The site on this bacterial TusA family sulfurtransferase poses a problem of mixed chemistry. Its helices and loops set hydrophobic side chains right beside charged ones, so a binder has to cover the greasy surface without stranding polar groups away from water.

Target sequence: MSAPDRPGVTRRLDTRGSYCPRPVIDTDKAMRELAAGEVLEVLADDIGVKLDLPAWCRAHRQRLLAVEEEGRLIRVLIMKVGDSP

Starting binder sequence: GDGGEELIDELQEIMREAWRAVRELEAESGGSDEEIEYYKYYIDRYRDFLRRFRRDDNDDDEETIEYMLRFILRNLKDLLEELKRLVRRRRR

Co-folded model of the target and the binder:
């Protein structure tokens, strides 16, 4: 392997082409499947995700690690926190 | 089902209130600005979703559909409260 996958990312969820609220719903489902300490990378091209995913993280007490933009691509990193409901 | 239709009706009502608040903000501000455009965009995304939802066959199960509608409703209620506060502040 000439370059490793991005360290610290456990699962990648691609929501490009989807509109609000689909990216958030898909994120919720994916996060339910992760164990504590694992990291979800969410790819999106709906700019509303920059508001919706931080709000989702706050509501569900999950840790928002990053929101990155490159052109139309939005990349959000979310860490699964504990077994708290 | 009946629960989904009640949620859609409530969503449409909240959206109408939110648009009224946005128009009031524009009136108080003498036009639109970056903050107002941001709220317009946010509301418009959910409006577009509801239009598509009502036209298309929905492959998701009832639980997923209800979750989607409740998520949108919660966010719109929070947004409406923010808009109402902003309207009051700009009137002063």
């Amino acid at each position: 392997m000439s370059a490793p996958d991005r360290p610290g990312v456990t699962r990648r969820l691609d929501t490009r082409g989807s509109y609000c609220p689909r990216p958030v719903i898909d994120t919720d489902k994916a996060m339910r499947e992760l164990a504590a300490g694992e990291v979800l990378e969410v790819l999106a091209d709906d700019i509303g995700v920059k508001l919706d995913l931080p709000a989702w993280c706050r509501a569900h007490r999950q840790r928002l690690l990053a929101v990155e933009e490159e052109g139309r691509l939005i990349r959000v990193l979310i860490m699964k926190v504990g077994d708290s409901p | 089902g009946d629960g989904g239709e009640e949620l859609i009706d409530e969503l449409q009502e909240i959206m109408r209130e939110a648009w009224r608040a946005v128009r009031e903000l524009e009136a108080e501000s003498g036009g639109s600005d970056e903050e107002i455009e941001y709220y317009k965009y946010y509301i418009d995304r959910y409006r577009d979703f509801l239009r598509r939802f009502r036209r298309d066959d929905n492959d998701d199960d009832e639980e997923t559909i209800e979750y989607m509608l409740r998520f949108i409703l919660r966010n719109l209620k929070d947004l409406l409260e923010e808009l109402k506060r902003l309207v009051r502040r700009r009137r002063r």

Every structure here was a computed model of the binder with its target, and every outcome a prediction rather than a measurement. The starting minibinder faced the site mainly with its second and third helices, and a script chose the edits, applying each set to the best design so far.

## Design 1: D60E, F71M, R74N

The binder's Asp60, in a loop, formed a salt bridge with target Arg22. On helix 3, Phe71 rested against target Val24, and Arg74 only grazed target Ala59. With all three replaced, the design underperformed the start in silico. It gave no reliable model of the complex, and the loss could not be assigned to any one edit.

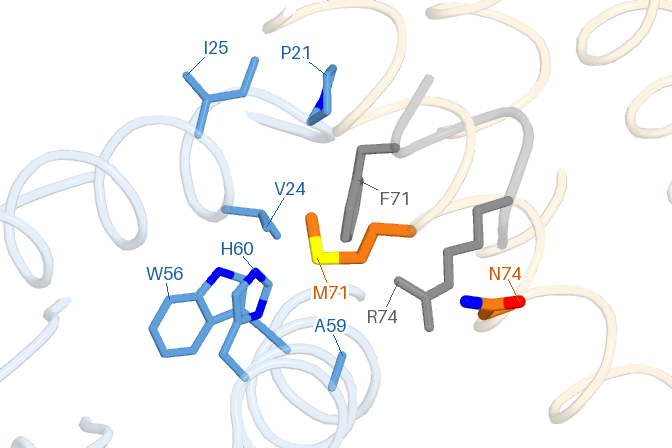
F71M and R74N near target Val24, Trp56 and Ala59, with old side chains in gray, new ones in orange and target residues in blue. Only one of the repeated predictions is pictured each time, with dashes for its possible hydrogen bonds; some don't hold up in repeat predictions, and the text doesn't count them.

## Design 2: Y41N, M68A

Tyr41, on the binder's helix 2, hydrogen-bonded to target Asp46 and touched Ile47. Met68, on helix 3, lay against target Pro21 and Ile25. Predicted affinity rose, and both edits were carried forward.

The smaller side chains kept the nonpolar contacts, though the bond to Asp46 disappeared and binder Tyr67 left target Ile25. Binder Tyr38 now touched target Ile47 and hydrogen-bonded to its backbone, while binder Arg52 bonded to the backbone of target Cys20. Less bulk may have let the helices settle differently, but neither edit was tested alone.

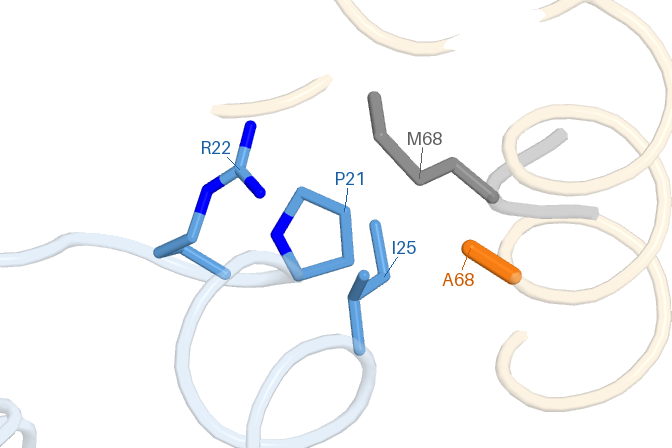
M68A beside target Pro21, Arg22 and Ile25.

## Design 3: Y42D

In the best design so far, Tyr42 of helix 2 covered target Gly48, Leu51 and Asp52 and hydrogen-bonded to Asp52. The aspartate variant was predicted to bind far more weakly, and its placement on the target was uncertain. The edit removed a broad ring and put a negative charge near the target's Asp52, both plausible reasons for the drop.

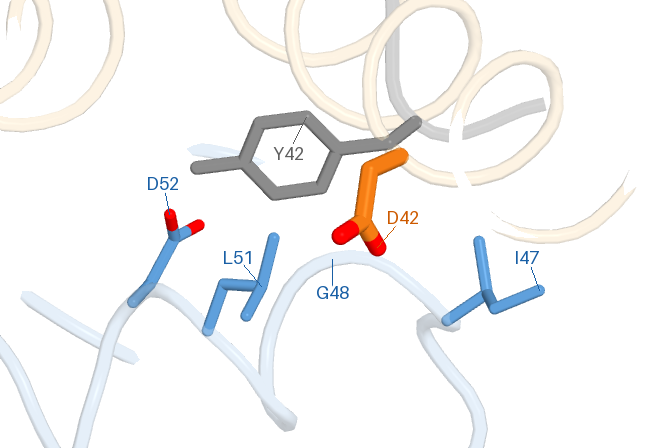
Y42D, laid onto the earlier design's pose, with target Gly48, Leu51 and Asp52.

## Design 4: Y67F

Tyr67, on helix 3, touched target Asp28 and His60 and made hydrogen bonds to target Trp56 and His60. Removing its hydroxyl was predicted to stabilize the complex greatly, and this became the best design so far.

Phe67 gave up those bonds but contacted target Val24, Ile25 and Trp56 as well as Asp28 and His60. The hydroxyl had probably held the ring away from this hydrophobic surface. A hydrogen bond can be worth less than the packing it prevents.

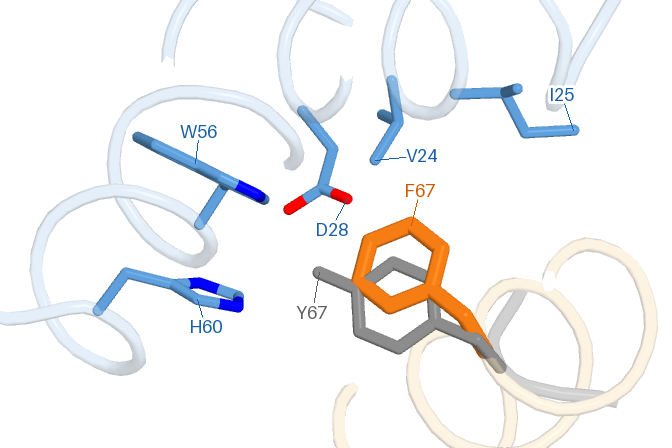
Y67F among target Val24, Ile25, Asp28, Trp56 and His60.

## Design 5: Y42Q

Glutamine, polar but uncharged, replaced the binder tyrosine that spanned target Gly48, Leu51 and Asp52. Predicted affinity fell steeply.

Gln42 reached only Leu51. Binder Tyr38 also lost its hold on target Ile47, and binder Arg45 came off target Cys20. Charge repulsion could not explain this result, which suggested that the tyrosine helped seat the surrounding stretch of helix 2.

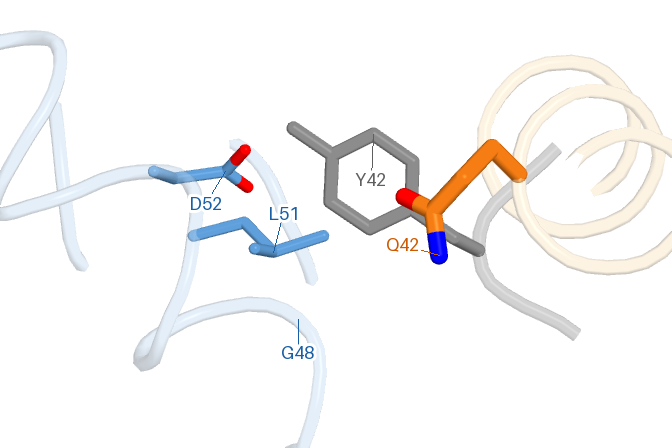
Y42Q facing target Gly48, Leu51 and Asp52.

## Design 6: A68G

The methyl group of binder Ala68 sat against target Ile25. Without it, the design underperformed by a wide margin in silico and yielded no trustworthy complex. Glycine offers no side chain for packing and tends to loosen a helix, so the likely cost was both a contact and some local rigidity.

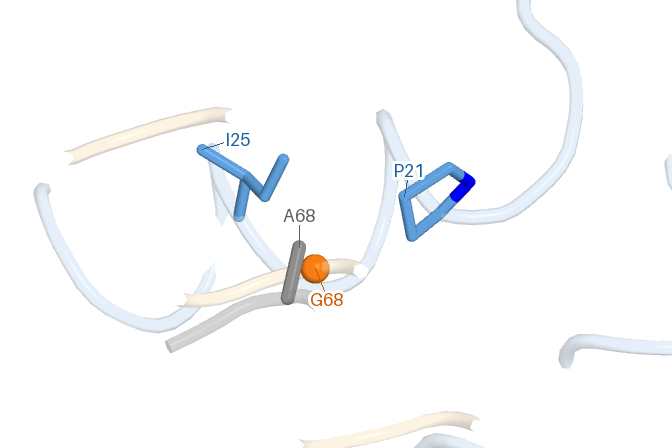
A68G next to target Pro21 and Ile25.

## Design 7: N41Q, R45K, F67L

By this stage binder Asn41 had no lasting contact with the target. Arg45, on helix 2, formed salt bridges with target Asp46 and Asp52 and also touched Cys20 and Gly48, while Phe67 occupied the patch around target Ile25 and Trp56. Together the edits were predicted to destabilize the complex severely.

No dependable binding geometry emerged. Lysine lacks arginine's broad charged group and leucine lacks a flat ring, but their effects could not be separated.

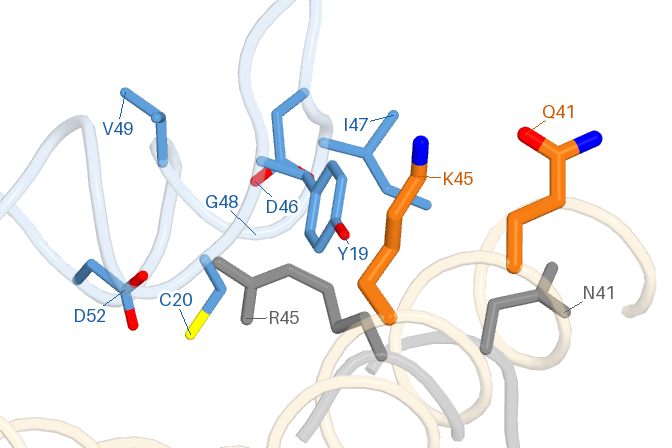
R45K and N41Q near target Cys20, Asp46, Ile47 and Asp52.

## Design 8: F71Y

Binder Phe71 now nestled among target Val24, Asp52, Ala55 and Trp56. With a hydroxyl added, predicted affinity dropped sharply, and the binder could not be placed with confidence. The ring's tip probably had little room, or no partner to repay the cost of burying a polar group.

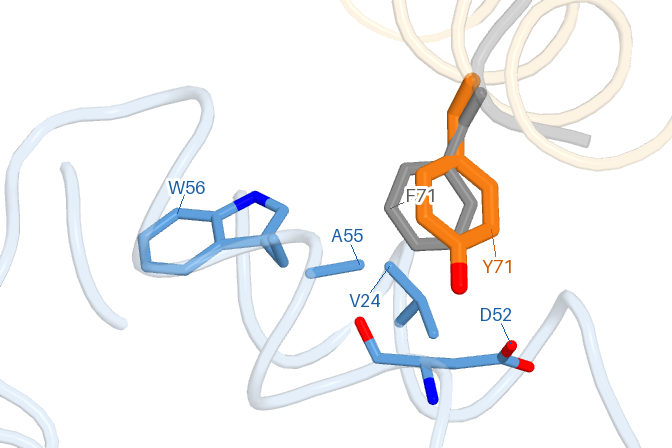
F71Y with target Val24, Asp52, Ala55 and Trp56.

## Design 9: N75M

Asn75, one turn further along helix 3, only brushed target Asp52 and Ala55. The methionine variant was predicted to bind more tightly and was kept.

Met75 lay against target Leu51 and Ala55, although a salt bridge between binder Asp60 and target Lys29 was lost. A longer, flexible, nonpolar side chain apparently covered hydrophobic surface that asparagine had left unused.

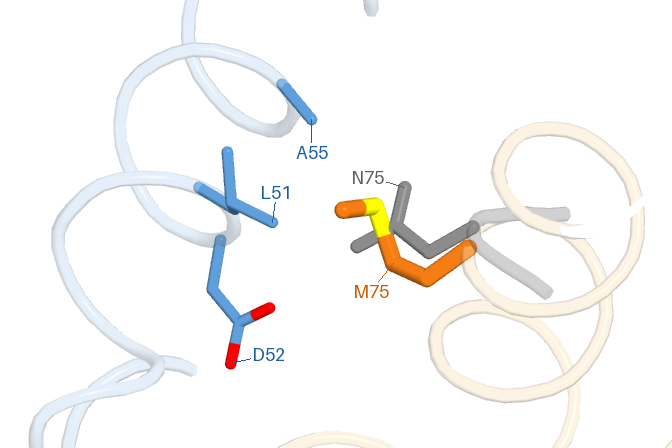
N75M beside target Leu51, Asp52 and Ala55.

## Design 10: Y38I

Tyr38, on helix 2, hydrogen-bonded to the backbone of target Ile47 and touched Ile47, Lys50 and Leu51. Isoleucine here was predicted to weaken binding greatly.

Ile38 scarcely reached Leu51. Binder Arg45 shifted toward target Tyr19, losing its contacts with Cys20 and Gly48 and its salt bridge to Asp52. A new hydrogen bond from binder Thr64 to target Lys29 evidently did not compensate. In this setting, the tyrosine seemed to steady helix 2.

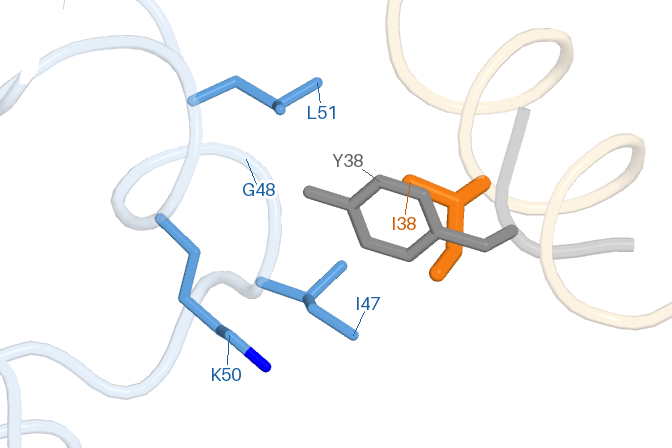
Y38I near target Ile47, Lys50 and Leu51.

## Design 11: M75Y

Binder Met75, which covered target Leu51 and Ala55, became tyrosine. The design fell far behind the best design so far in silico, with no convincing bound arrangement. A rigid ring with a polar tip may have been unable to fit where methionine could bend.

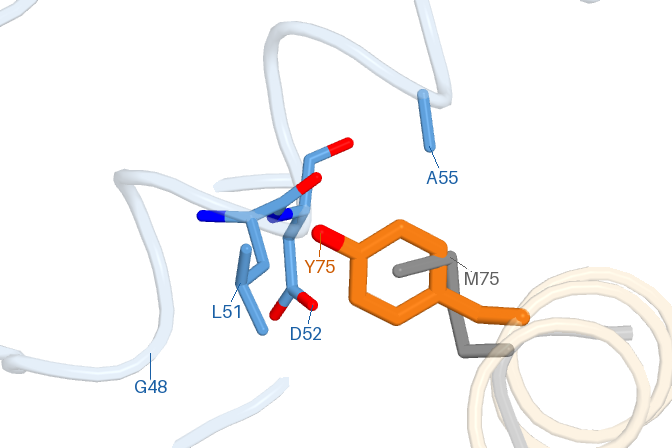
M75Y, laid onto the earlier design's pose, with target Leu51, Asp52 and Ala55.

## Design 12: G4E, Y38I, I72M

Gly4, on helix 1, made no persistent target contact. Tyr38 still held the target around Ile47, and Ile72, on helix 3, touched target Pro21. This combination outperformed the best design so far in silico, and all three edits were carried forward.

Ile38 now rested on Ile47, Met72 stayed on Pro21, and Glu4 remained off the interface. Binder Tyr46 gained contact with target Pro21, and binder Phe49 with target Ile25. Binder Arg45 left target Cys20 and Asp46, salt bridge included, for Tyr19.

Since Y38I alone had been predicted to do much harm, the gain depended on one or both of its companions. Met72 may have eased the packing around Pro21, or Glu4 may have firmed up helix 1, but no variant distinguished the two.

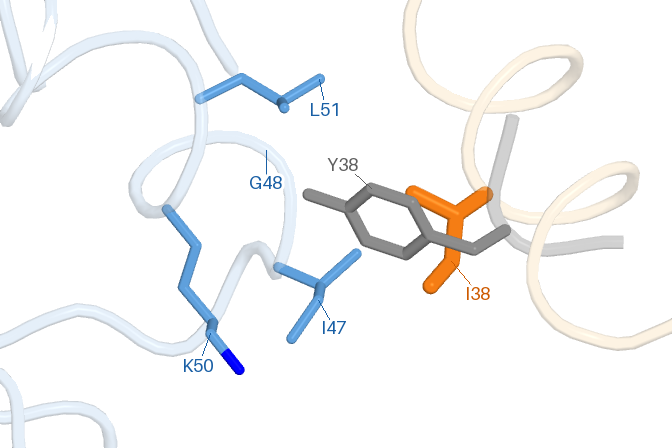
Y38I with target Ile47, Gly48, Lys50 and Leu51.

## Design 13: Y42K, R45W, A68M

Binder Tyr42 still covered target Gly48, Leu51 and Asp52, Arg45 touched target Tyr19, and Ala68 met target Ile25. Replacing all three sent predicted affinity far down and left the pose unresolved. Losing Tyr42 would fit the earlier results at that position, but crowding by tryptophan or methionine could also have contributed.

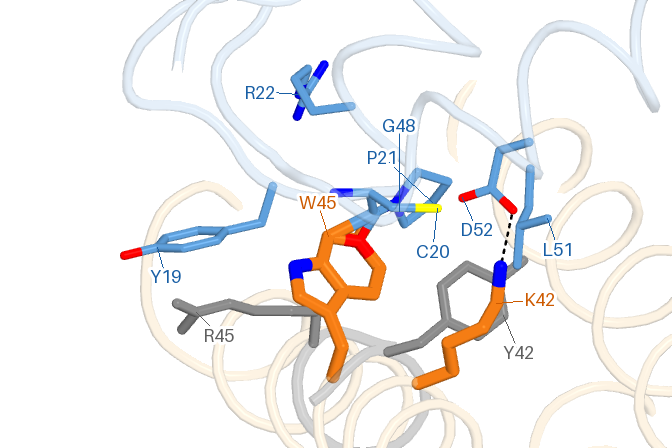
Y42K and R45W near target Tyr19, Cys20, Leu51 and Asp52.

## Design 14: Y42F

This edit removed only the hydroxyl through which binder Tyr42 bonded to target Asp52. The design was predicted to bind more weakly, though the loss was milder than with aspartate or glutamine.

Phe42 kept the contacts with target Gly48, Leu51 and Asp52 and added Cys20, but could not make the hydrogen bond. Both ring and hydroxyl therefore seemed useful. Unlike at position 67, this hydroxyl could satisfy a carboxylate while its ring stayed well packed.

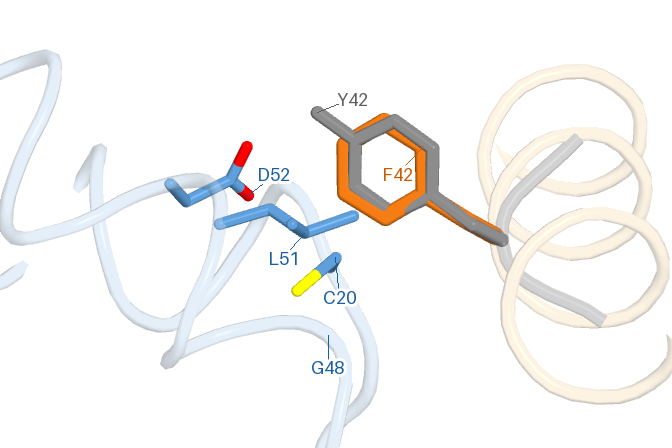
Y42F among target Cys20, Gly48, Leu51 and Asp52.

## Design 15: R45H

Binder Arg45, its earlier salt bridges gone, touched only target Tyr19. With histidine, predicted affinity was essentially unchanged, and the edit was not kept.

His45 retained the Tyr19 contact and hydrogen-bonded to target Asp46, while binder Phe67 regained contact with target Val24. These additions brought no clear benefit, perhaps because a bond at an exposed edge largely replaces one to water.

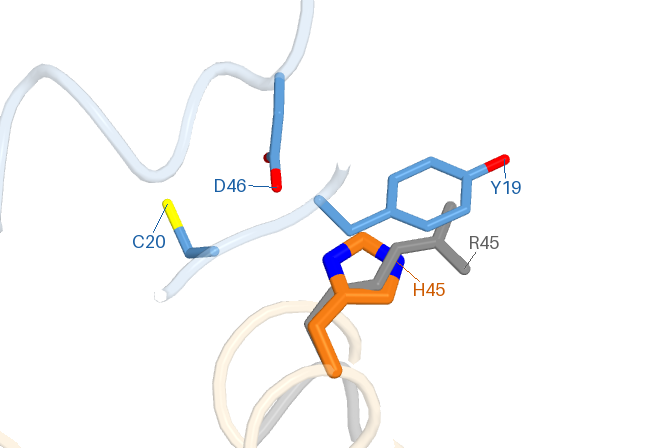
R45H beside target Tyr19, Cys20 and Asp46.

## Design 16: L7N, D44R, L80I

Leu7, Asp44 and Leu80 lay on the binder's first, second and third helices, none in steady contact with the target. The design performed about the same in silico, and the edits were dropped. The new side chains also stayed clear of the target, which probably explains the lack of effect.

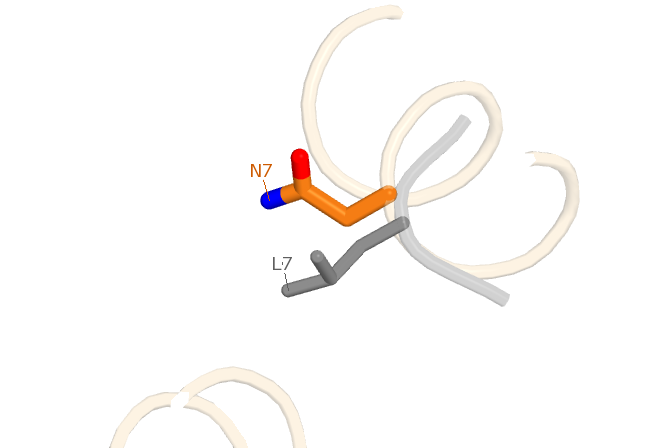
L7N, with no target residue close enough to be drawn.

## What the predictions favored

Design 12 was the best overall, carrying G4E, Y38I, Y41N, Y67F, M68A, I72M and N75M. It far outperformed the start in silico, and its interface was modeled with confidence.

Final binder sequence: GDGEEELIDELQEIMREAWRAVRELEAESGGSDEEIEIYKNYIDRYRDFLRRFRRDDNDDDEETIEFALRFMLRMLKDLLEELKRLVRRRRR

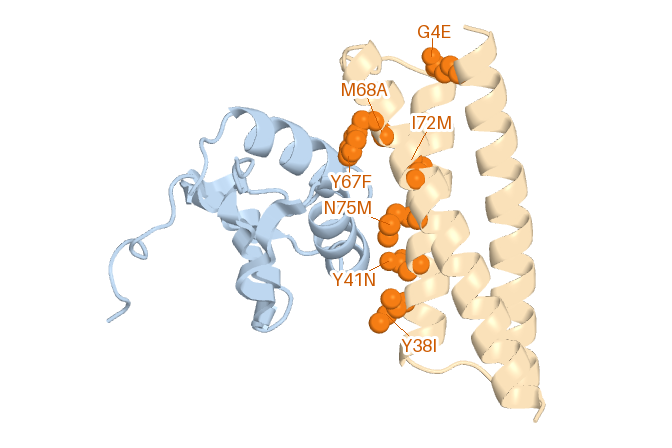
The whole final complex, with the target in pale blue, the binder in pale orange and side chains that differ from the start as orange spheres.

On binder helix 3, the predictions favored a nonpolar face. It held phenylalanines at 67 and 71 against the target surface around Val24, Ile25 and Trp56, a small alanine at 68 against Ile25, and flexible methionine at 75 over Leu51 and Ala55. Met72 covered target Pro21, though its own contribution was never isolated.

On helix 2, they favored tyrosine at 42, with its ring over target Gly48 and Leu51 and its hydroxyl bonded to Asp52. Binder Tyr46 also bonded to that aspartate and joined Phe49 around target Pro21, but neither was varied. Position 45 accepted arginine or histidine in the final setting. At the rim, binder Asp60 paired with target Arg22 and Lys29, and binder Glu63 with target Arg32, salt bridges whose individual worth went untested.

The predictions argued against tyrosine at binder positions 67, 71 and 75, glycine at 68, and giving up either the ring or the hydroxyl at 42. They also argued against shortening Tyr38 to isoleucine on its own, an edit favored only in the company of Glu4 and Met72.